Q: What is the target?

A: It is a bacterial protein containing a DUF4258 domain, and the sequence here may cover only that domain. The binder is a nanobody.

Q: The target sequence is MKPIRLTKHARGYFERRGFTVDEVETAIRSETWQSAEKGRLECAREYEFGRDWNGCRYAWKKVNPIFVEEETEIVVITVYTFYY
The starting nanobody, numbered sequentially along its chain, is EVKLVESGGGLVQPGGSLRLSCAASGSLSSFLIVGWYRQTPGKQRDLVADILDTDEPLYGDSVKGRFTISRDNTKNTVYLQMNSLKPEDTAVYYCYGDRVSSGEYWGQGTQVTVSS

A model of the two together, with the target as the first chain:
């Protein structure tokens, strides 16, 4: 298995977007990969949440990494999150 | 080999503005991420701003709303427009880039001093 590395850009969004490395890695290892813009890849995984986020309660969180597959590693460029 | 060279630093009064430039010696379009970090003596380098090749920016909390990052691939240059400068913005500002297959690149730094 190729190791997964998050860029400094992606890591800068941990707190603001509320995702973890484990959630990103689980999504990449478990979900179907789809094409994203500029030849990138993406996938997404939903997690039960049932908690408050930014003053509102949400049942679900979706974690959506945008990444590239290099020869020796997978590089996560950014990560989007969606609460609903 | 690719190098990042900063310019535009200097002394400015509080409330003033500066524009930093970072020139890439190779093609800037090969960088997935370019941006700026800053460091004061005895502290770690802190994010100021970065921007993806899709123009998605990331700003540090202390500069959001005052600083604007942009990239111009035709000029191989990344810009940081710094407005409403405060004494706490005094630091060495480093250009940063990530070329996924070739790793991370750092410039040599440019001093910004905000003082009366």
């Amino acid at each position: 298995m190729k190791p997964i590395r998050l860029t400094k850009h992606a890591r800068g969004y941990f707190e603001r977007r509320g995702f973890t490395v484990d959630e990103v890695e689980t999504a990449i290892r478990s979900e179907t990969w789809q094409s994203a813009e500029k030849g990138r890849l993406e996938c997404a995984r939903e997690y039960e949440f049932g908690r408050d986020w930014n003053g509102c309660r949400y049942a679900w969180k979706k974690v959506n990494p945008i990444f590239v597959e290099e020869e020796t590693e997978i590089v996560v460029i950014t990560v989007y999150t969606f609460y609903y | 080999e690719v190098k990042l060279v900063e310019s535009g630093g200097g002394l400015v009064q509080p409330g003033g503005s500066l524009r930093l430039s970072c020139a890439a010696s190779g093609s800037l379009s090969s960088f997935l991420i370019v941006g700026w970090y800053r460091q004061t003596p005895g502290k770690q380098r802190d994010l100021v701003a970065d921007i993806l090749d899709t123009d998605e920016p990331l700003y540090g909390d202390s500069v959001k709303g005052r600083f604007t990052i942009s990239r111009d691939n035709t000029k191989n240059t990344v810009y940081l427009q710094m407005n409403s400068l405060k004494p706490e913005d005094t630091a060495v500002y480093y250009c940063y880039g990530d070329r996924v297959s070739s790793g991370e690149y750092w410039g040599q730094g440019t001093q910004v001093t905000v003082s009366s």
Where does it sit?

A: It covers a helical face of the target bearing Lys8, His9 and Tyr13, the neighboring Arg16 and Arg17, and strands carrying Arg5, Arg40, Val75 and Ile77. All structures and outcomes here are computed predictions, with no experimental check.

Q: In CDR2, the backbones of Pro57 and Tyr59 hydrogen-bond to target Tyr13 and Arg16, respectively. What happens to predicted binding if we go with P57K and Y59M?

A: It improves, and this candidate becomes the current lead. Lys57 and Met59 keep the same backbone bonds, so the contacts explain neither the gain nor which substitution supplies it.

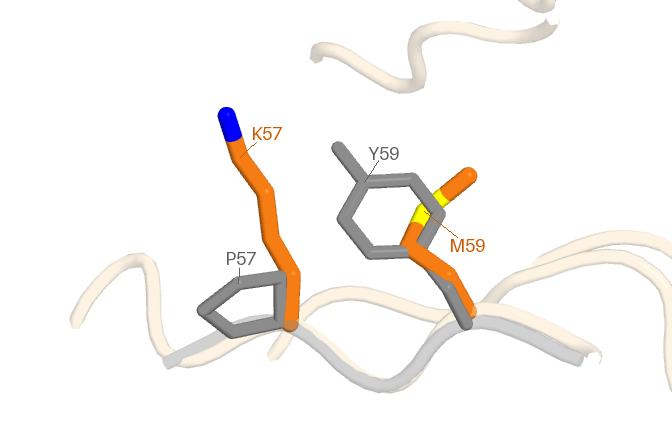
P57K and Y59M, with old side chains in gray and new ones in orange; target residues, blue in close-ups, are too distant to appear here. Throughout, dashed lines are the polar contacts of just the one model drawn; some don't hold up in repeat predictions, and the text doesn't count them.

Q: Glu104 in CDR3 forms a salt bridge with target Lys8. In the model, does E104I tighten or loosen the complex?

A: It loosens the modelled complex. Ile104 finds no lasting contact, and the likely cost is the lost charge pair.

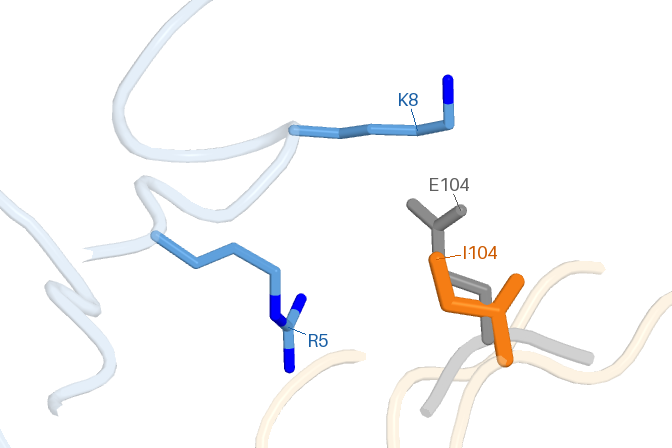
E104I beside target Arg5 and Lys8.

Q: Asp53 in CDR2 pairs with target Arg40, as Glu104 does with Lys8. If we make D53M and E104Q, do we lose predicted affinity?

A: Yes, it falls sharply. Met53 only grazes target Lys38, and Gln104 hardly reaches Arg5 or Lys8. Giving up both salt bridges with little in return probably hurts, though their shares are unclear.

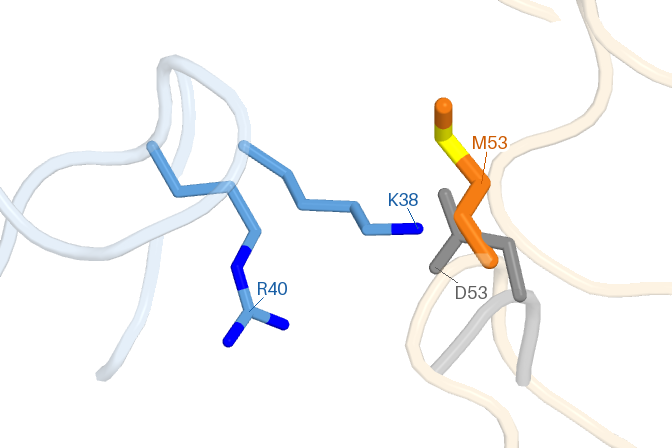
D53M near target Lys38 and Arg40.

Q: Thr54 in CDR2 rests against target Lys38, and Asp98 in CDR3 pairs with target Arg5. What happens when the binder carries T54Q and D98G?

A: Predicted binding deteriorates. Neither new residue holds a contact. Binder Asp53 gains a salt bridge to target Lys38, but that apparently cannot offset the lost packing and charge pair.

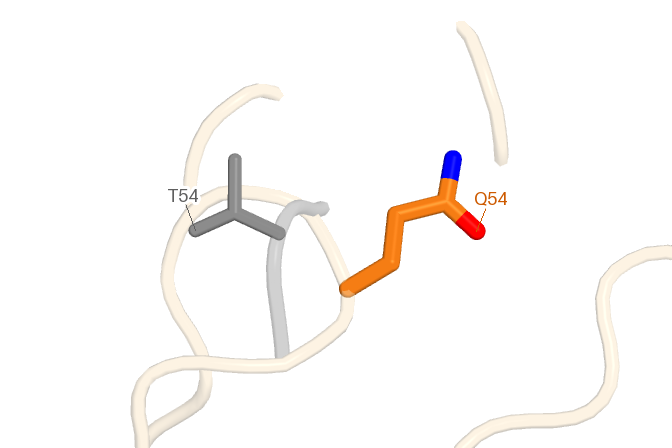
T54Q, with the old binder laid onto the new pose and no target residue near enough to draw.

Q: Leu52 in CDR2 lies against target His9, Ile77 and Thr78, and Tyr96 in CDR3 against Lys8. What does the model expect from L52S with Y96Q?

A: Weaker binding. Gln96 still meets target Lys8, but Ser52 merely brushes His9, and binder Asp98 loses its salt bridge. Serine is plausibly too small and polar to replace leucine, although either substitution could contribute.

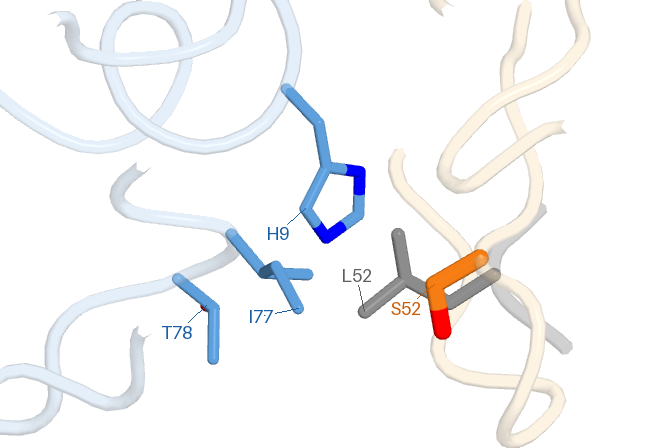
L52S with target His9, Ile77 and Thr78.

Q: Leu58 in CDR2 covers target His9, Gly12 and Tyr13, while Asp53 pairs with Arg40. Do D53S and L58N tighten or loosen the modelled complex?

A: They loosen it. Ser53 hydrogen-bonds to target Lys38 and Arg40, and Asn58 to Tyr13 and Arg16. However, position 58 leaves target His9, and binder Glu56 loses its bonds to His9 and Thr78, which may outweigh the new ones.

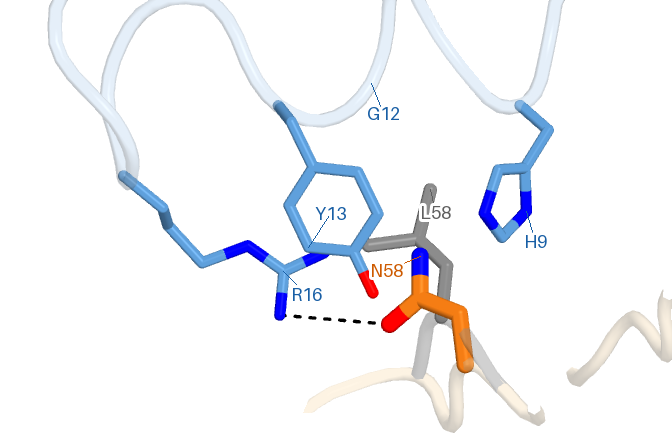
L58N with target His9, Gly12, Tyr13 and Arg16.

Q: The current lead still has Asp53 against target Arg40 and Tyr96 against Lys8. If we make D53S and Y96D, do we lose affinity?

A: Yes, predicted affinity drops steeply. Ser53 again bonds to target Lys38 and Arg40, and Asp96 forms a salt bridge with Lys8. Meanwhile, binder Glu56 loses its bond to target Thr78, and binder Val100 its hold on Arg5 and Val75. The new charge pair seems a poor exchange.

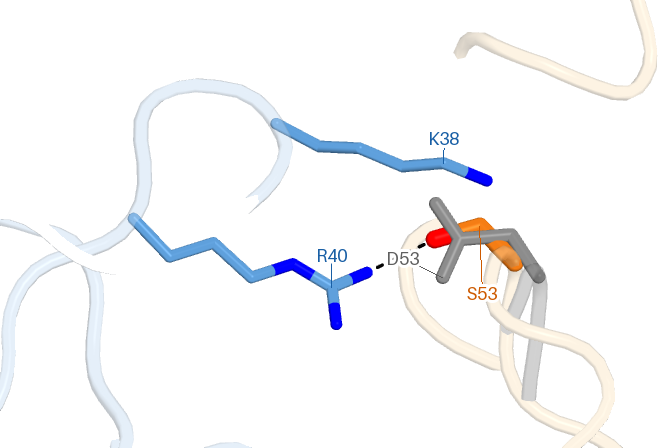
D53S beside target Lys38 and Arg40.

Q: Asp50 in CDR2 hydrogen-bonds to target His9, which Leu58 also touches. What happens when the binder carries D50R and L58F?

A: Predicted binding deteriorates badly, and the model cannot place the binder with confidence. Bulkier side chains may crowd target His9, but no reliable contacts are available to confirm that.

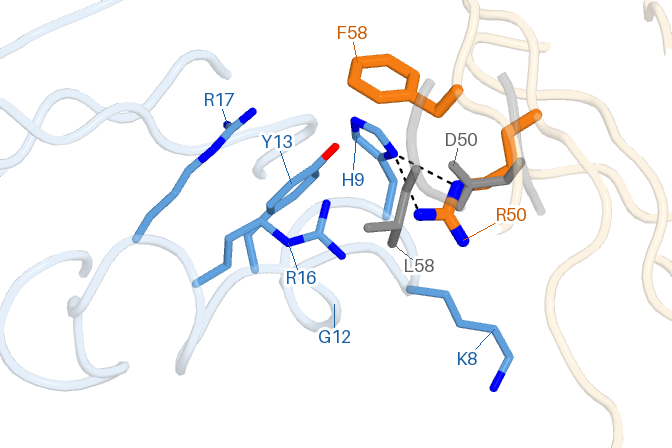
D50R and L58F around target His9, Gly12, Tyr13 and Arg16.

Q: Ser101 in CDR3 only skims target Glu70, and Asp53 has its salt bridge to Arg40. What happens to predicted binding with D53Y and S101G?

A: It is roughly unchanged, so the current lead stays. Tyr53 lies against target Lys38, Arg40 and Ile77, and the backbones of Tyr53 and Gly101 bond to Lys38 and Glu70, respectively. These contacts may compensate for the salt bridge, which appears replaceable.

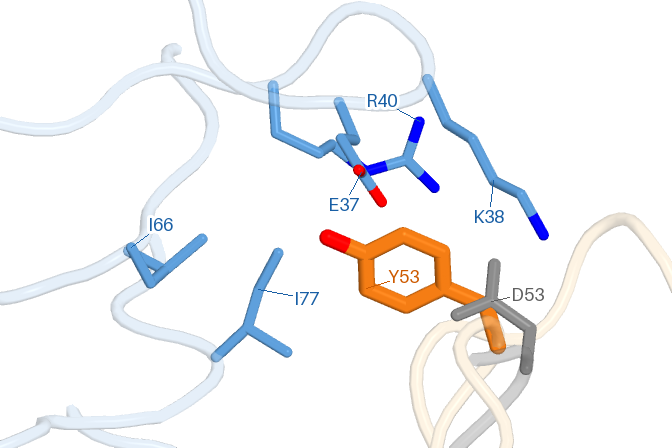
D53Y among target Lys38, Arg40 and Ile77.

Q: Asp50 both presses against target His9 and hydrogen-bonds to it. In the model, does D50A alone tighten or loosen the complex?

A: It loosens the modelled complex greatly, leaving no trustworthy placement. Alanine adds no bulk and removes the carboxylate, which suggests that the aspartate's interaction with target His9 anchors the interface.

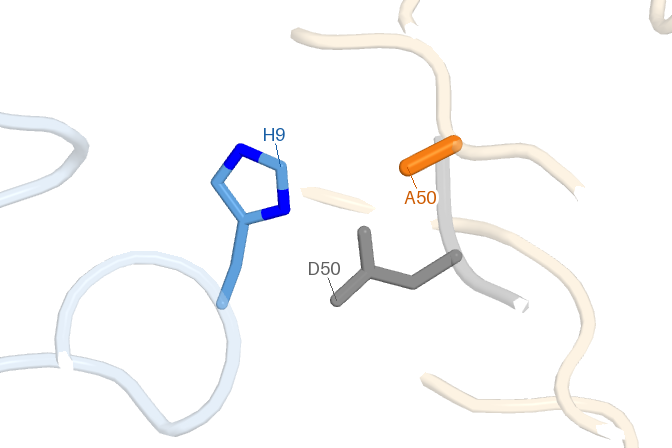
D50A next to target His9.

Q: Ile33 in CDR1 touches target Thr7 and His9, and Leu58 covers His9, Gly12 and Tyr13. If we make I33H and L58Q, do we lose predicted affinity?

A: Yes, it falls. His33 keeps the same neighbors, and Gln58 hydrogen-bonds to target His9 and Arg16, but binder Glu56 no longer packs against His9. Nonpolar cover may suit this histidine better than extra polar partners.

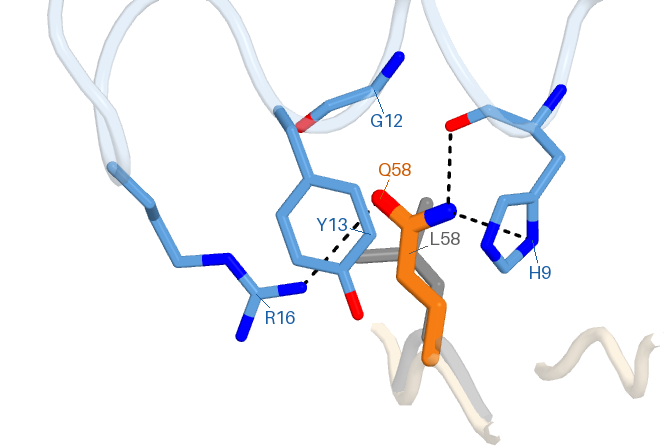
L58Q with target His9, Gly12, Tyr13 and Arg16.

Q: With Ile33 against target Thr7 and His9, and Tyr96 against Lys8, what happens when the binder carries I33A and Y96R?

A: Binding is predicted to deteriorate. Ala33 scarcely reaches target His9. Arg96 puts a positive charge beside target Lys8, whose salt bridge to binder Glu104 disappears. Lost packing and repulsion are both plausible causes.

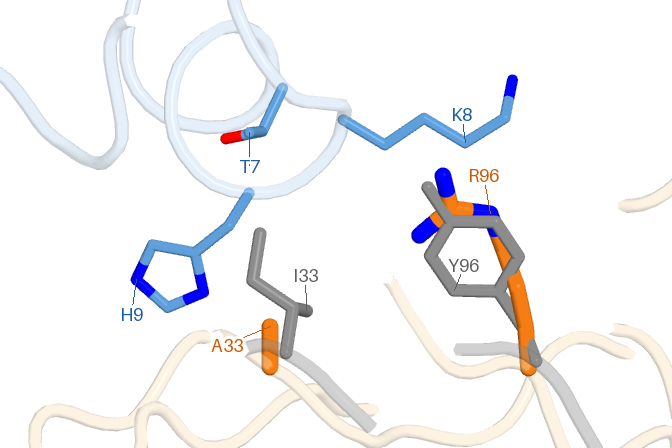
I33A and Y96R near target Thr7, Lys8 and His9.

Q: Leu58 lies across target His9, Gly12 and Tyr13. What happens to predicted binding if we go with L58E alone?

A: It gets weaker. Glu58 bonds to target Tyr13 and pairs with Arg16, but abandons His9 and Gly12, while binder Glu56 loses both His9 and Arg17. As with the other polar replacements, this suggests that leucine helps seat Glu56.

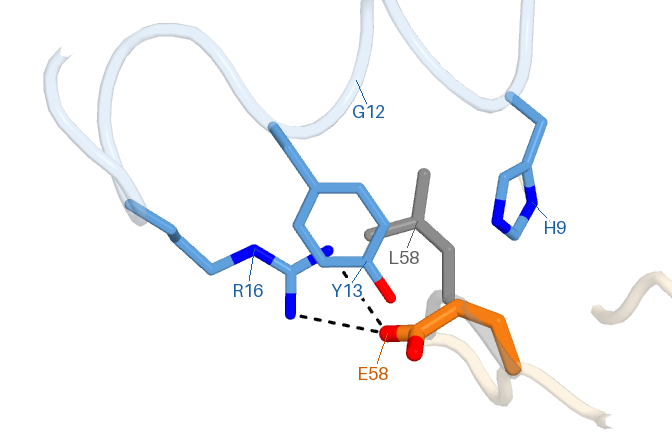
L58E with target His9, Gly12, Tyr13 and Arg16.

Q: Leu32 in CDR1 touches target Ile77. Val100 in CDR3 touches Glu70 and Val75, and its backbone bonds to Arg5. Do L32V and V100R tighten or loosen the modelled complex?

A: They tighten it, making this candidate the current lead. Val32 still meets target Ile77. Arg100 keeps the backbone bond, reaches target Val68 and pairs with Glu70, though it sits near the like-charged Arg40. The new contacts may help, but the substitutions' effects cannot be separated.

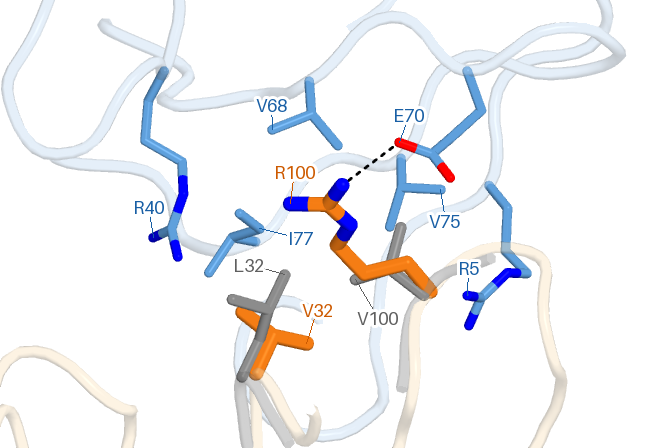
L32V and V100R with target Arg5, Arg40, Val68, Glu70, Val75 and Ile77.

Q: Ser101 now hydrogen-bonds to target Glu70 and touches Glu73, while Asp50 holds His9. If we make D50E and S101D, do we lose predicted affinity?

A: Yes, a great deal. Glu50 still bonds to target His9, but binder Glu56 loses His9 and Thr78, and Asp101 puts negative charge beside target Glu70. The longer acid may disturb its neighbors, and repulsion may add to the cost.

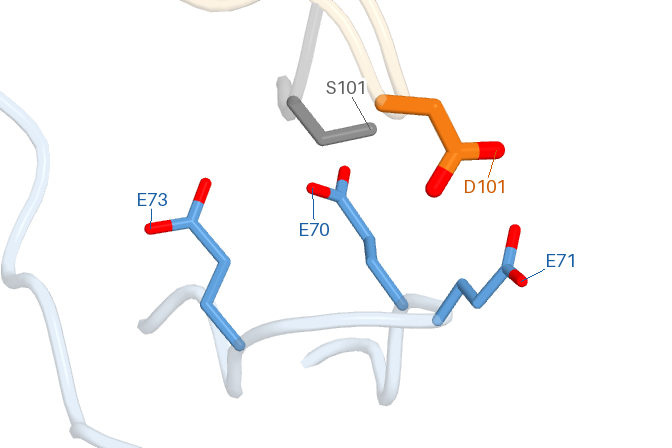
S101D near target Glu70, Glu71 and Glu73.

Q: Tyr96 rests on target Lys8, and Asp98 pairs with Arg5. What happens when the binder carries Y96W and D98Q?

A: Predicted binding deteriorates markedly. Trp96 makes no stable contact, while Gln98 trades the salt bridge for hydrogen bonds to target Arg5 and Glu70. Binder Ile33 and Met59 also lose target His9 and Arg16, respectively, so the larger ring may shift the fit.

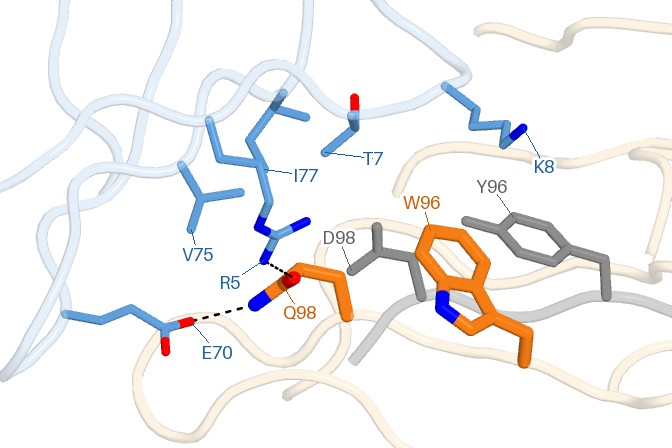
Y96W and D98Q with target Arg5, Lys8, Glu70 and Val75.

Q: Arg100 pairs with target Glu70, touches Val68 and lies close to Arg40. What happens to predicted binding if we go with R100L?

A: It improves, and this candidate becomes the current lead. Leu100 keeps the backbone bond to target Arg5 and settles against Val68, Val75 and Ile77. Filling that hydrophobic patch and removing the repulsion from Arg40 probably outweigh losing the salt bridges from position 100 and binder Asp98.

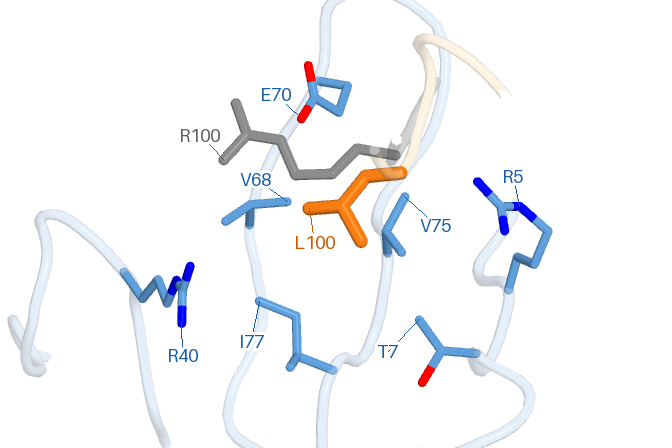
R100L with target Arg5, Arg40, Val68, Glu70, Val75 and Ile77.

Q: Which design is best overall?

A: That one, carrying L32V, P57K, Y59M and V100L. It is predicted to bind far better than the starting nanobody, with a confidently modelled interface.

Its sequence is EVKLVESGGGLVQPGGSLRLSCAASGSLSSFVIVGWYRQTPGKQRDLVADILDTDEKLMGDSVKGRFTISRDNTKNTVYLQMNSLKPEDTAVYYCYGDRLSSGEYWGQGTQVTVSS

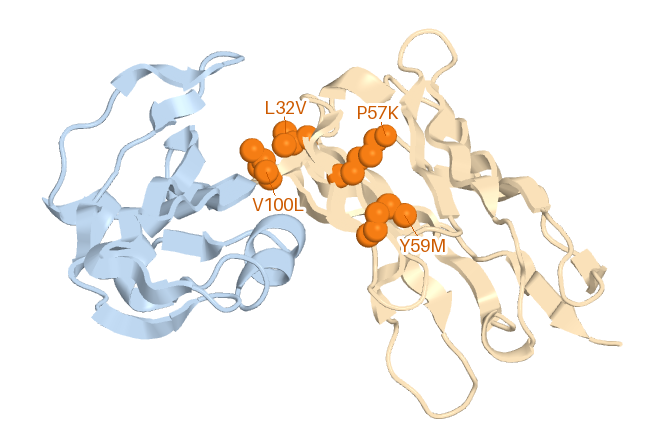
The whole complex, with the target pale blue, the binder pale orange and side chains that differ from the start as orange spheres.

Q: What does this target want from a binder?

A: The predictions favor a close fit around target His9. That means a short acid, Asp50, to bond with it, Glu56 linking it to target Thr78, Tyr80 and Arg17, and nonpolar cover from Ile33, Leu52 and Leu58. Only positions 50 and 58 have single substitutions to support this.

Around that center, they favor Glu104 and Tyr96 at target Lys8, Asp61 at Arg16, and Asp53, or possibly tyrosine, at Arg40. Binder positions 57 and 59 contribute through their backbones. The target's Val68, Val75 and Ile77 patch suits leucine at position 100, with Val32 alongside.

They disfavor removing or lengthening Asp50, making position 58 polar, and dropping the charge at 104. Paired substitutions also caution against shrinking Ile33 or Leu52, and against like charges beside target Lys8 or Glu70. A new hydrogen bond or salt bridge is seldom predicted to pay when it disturbs the packing around target His9.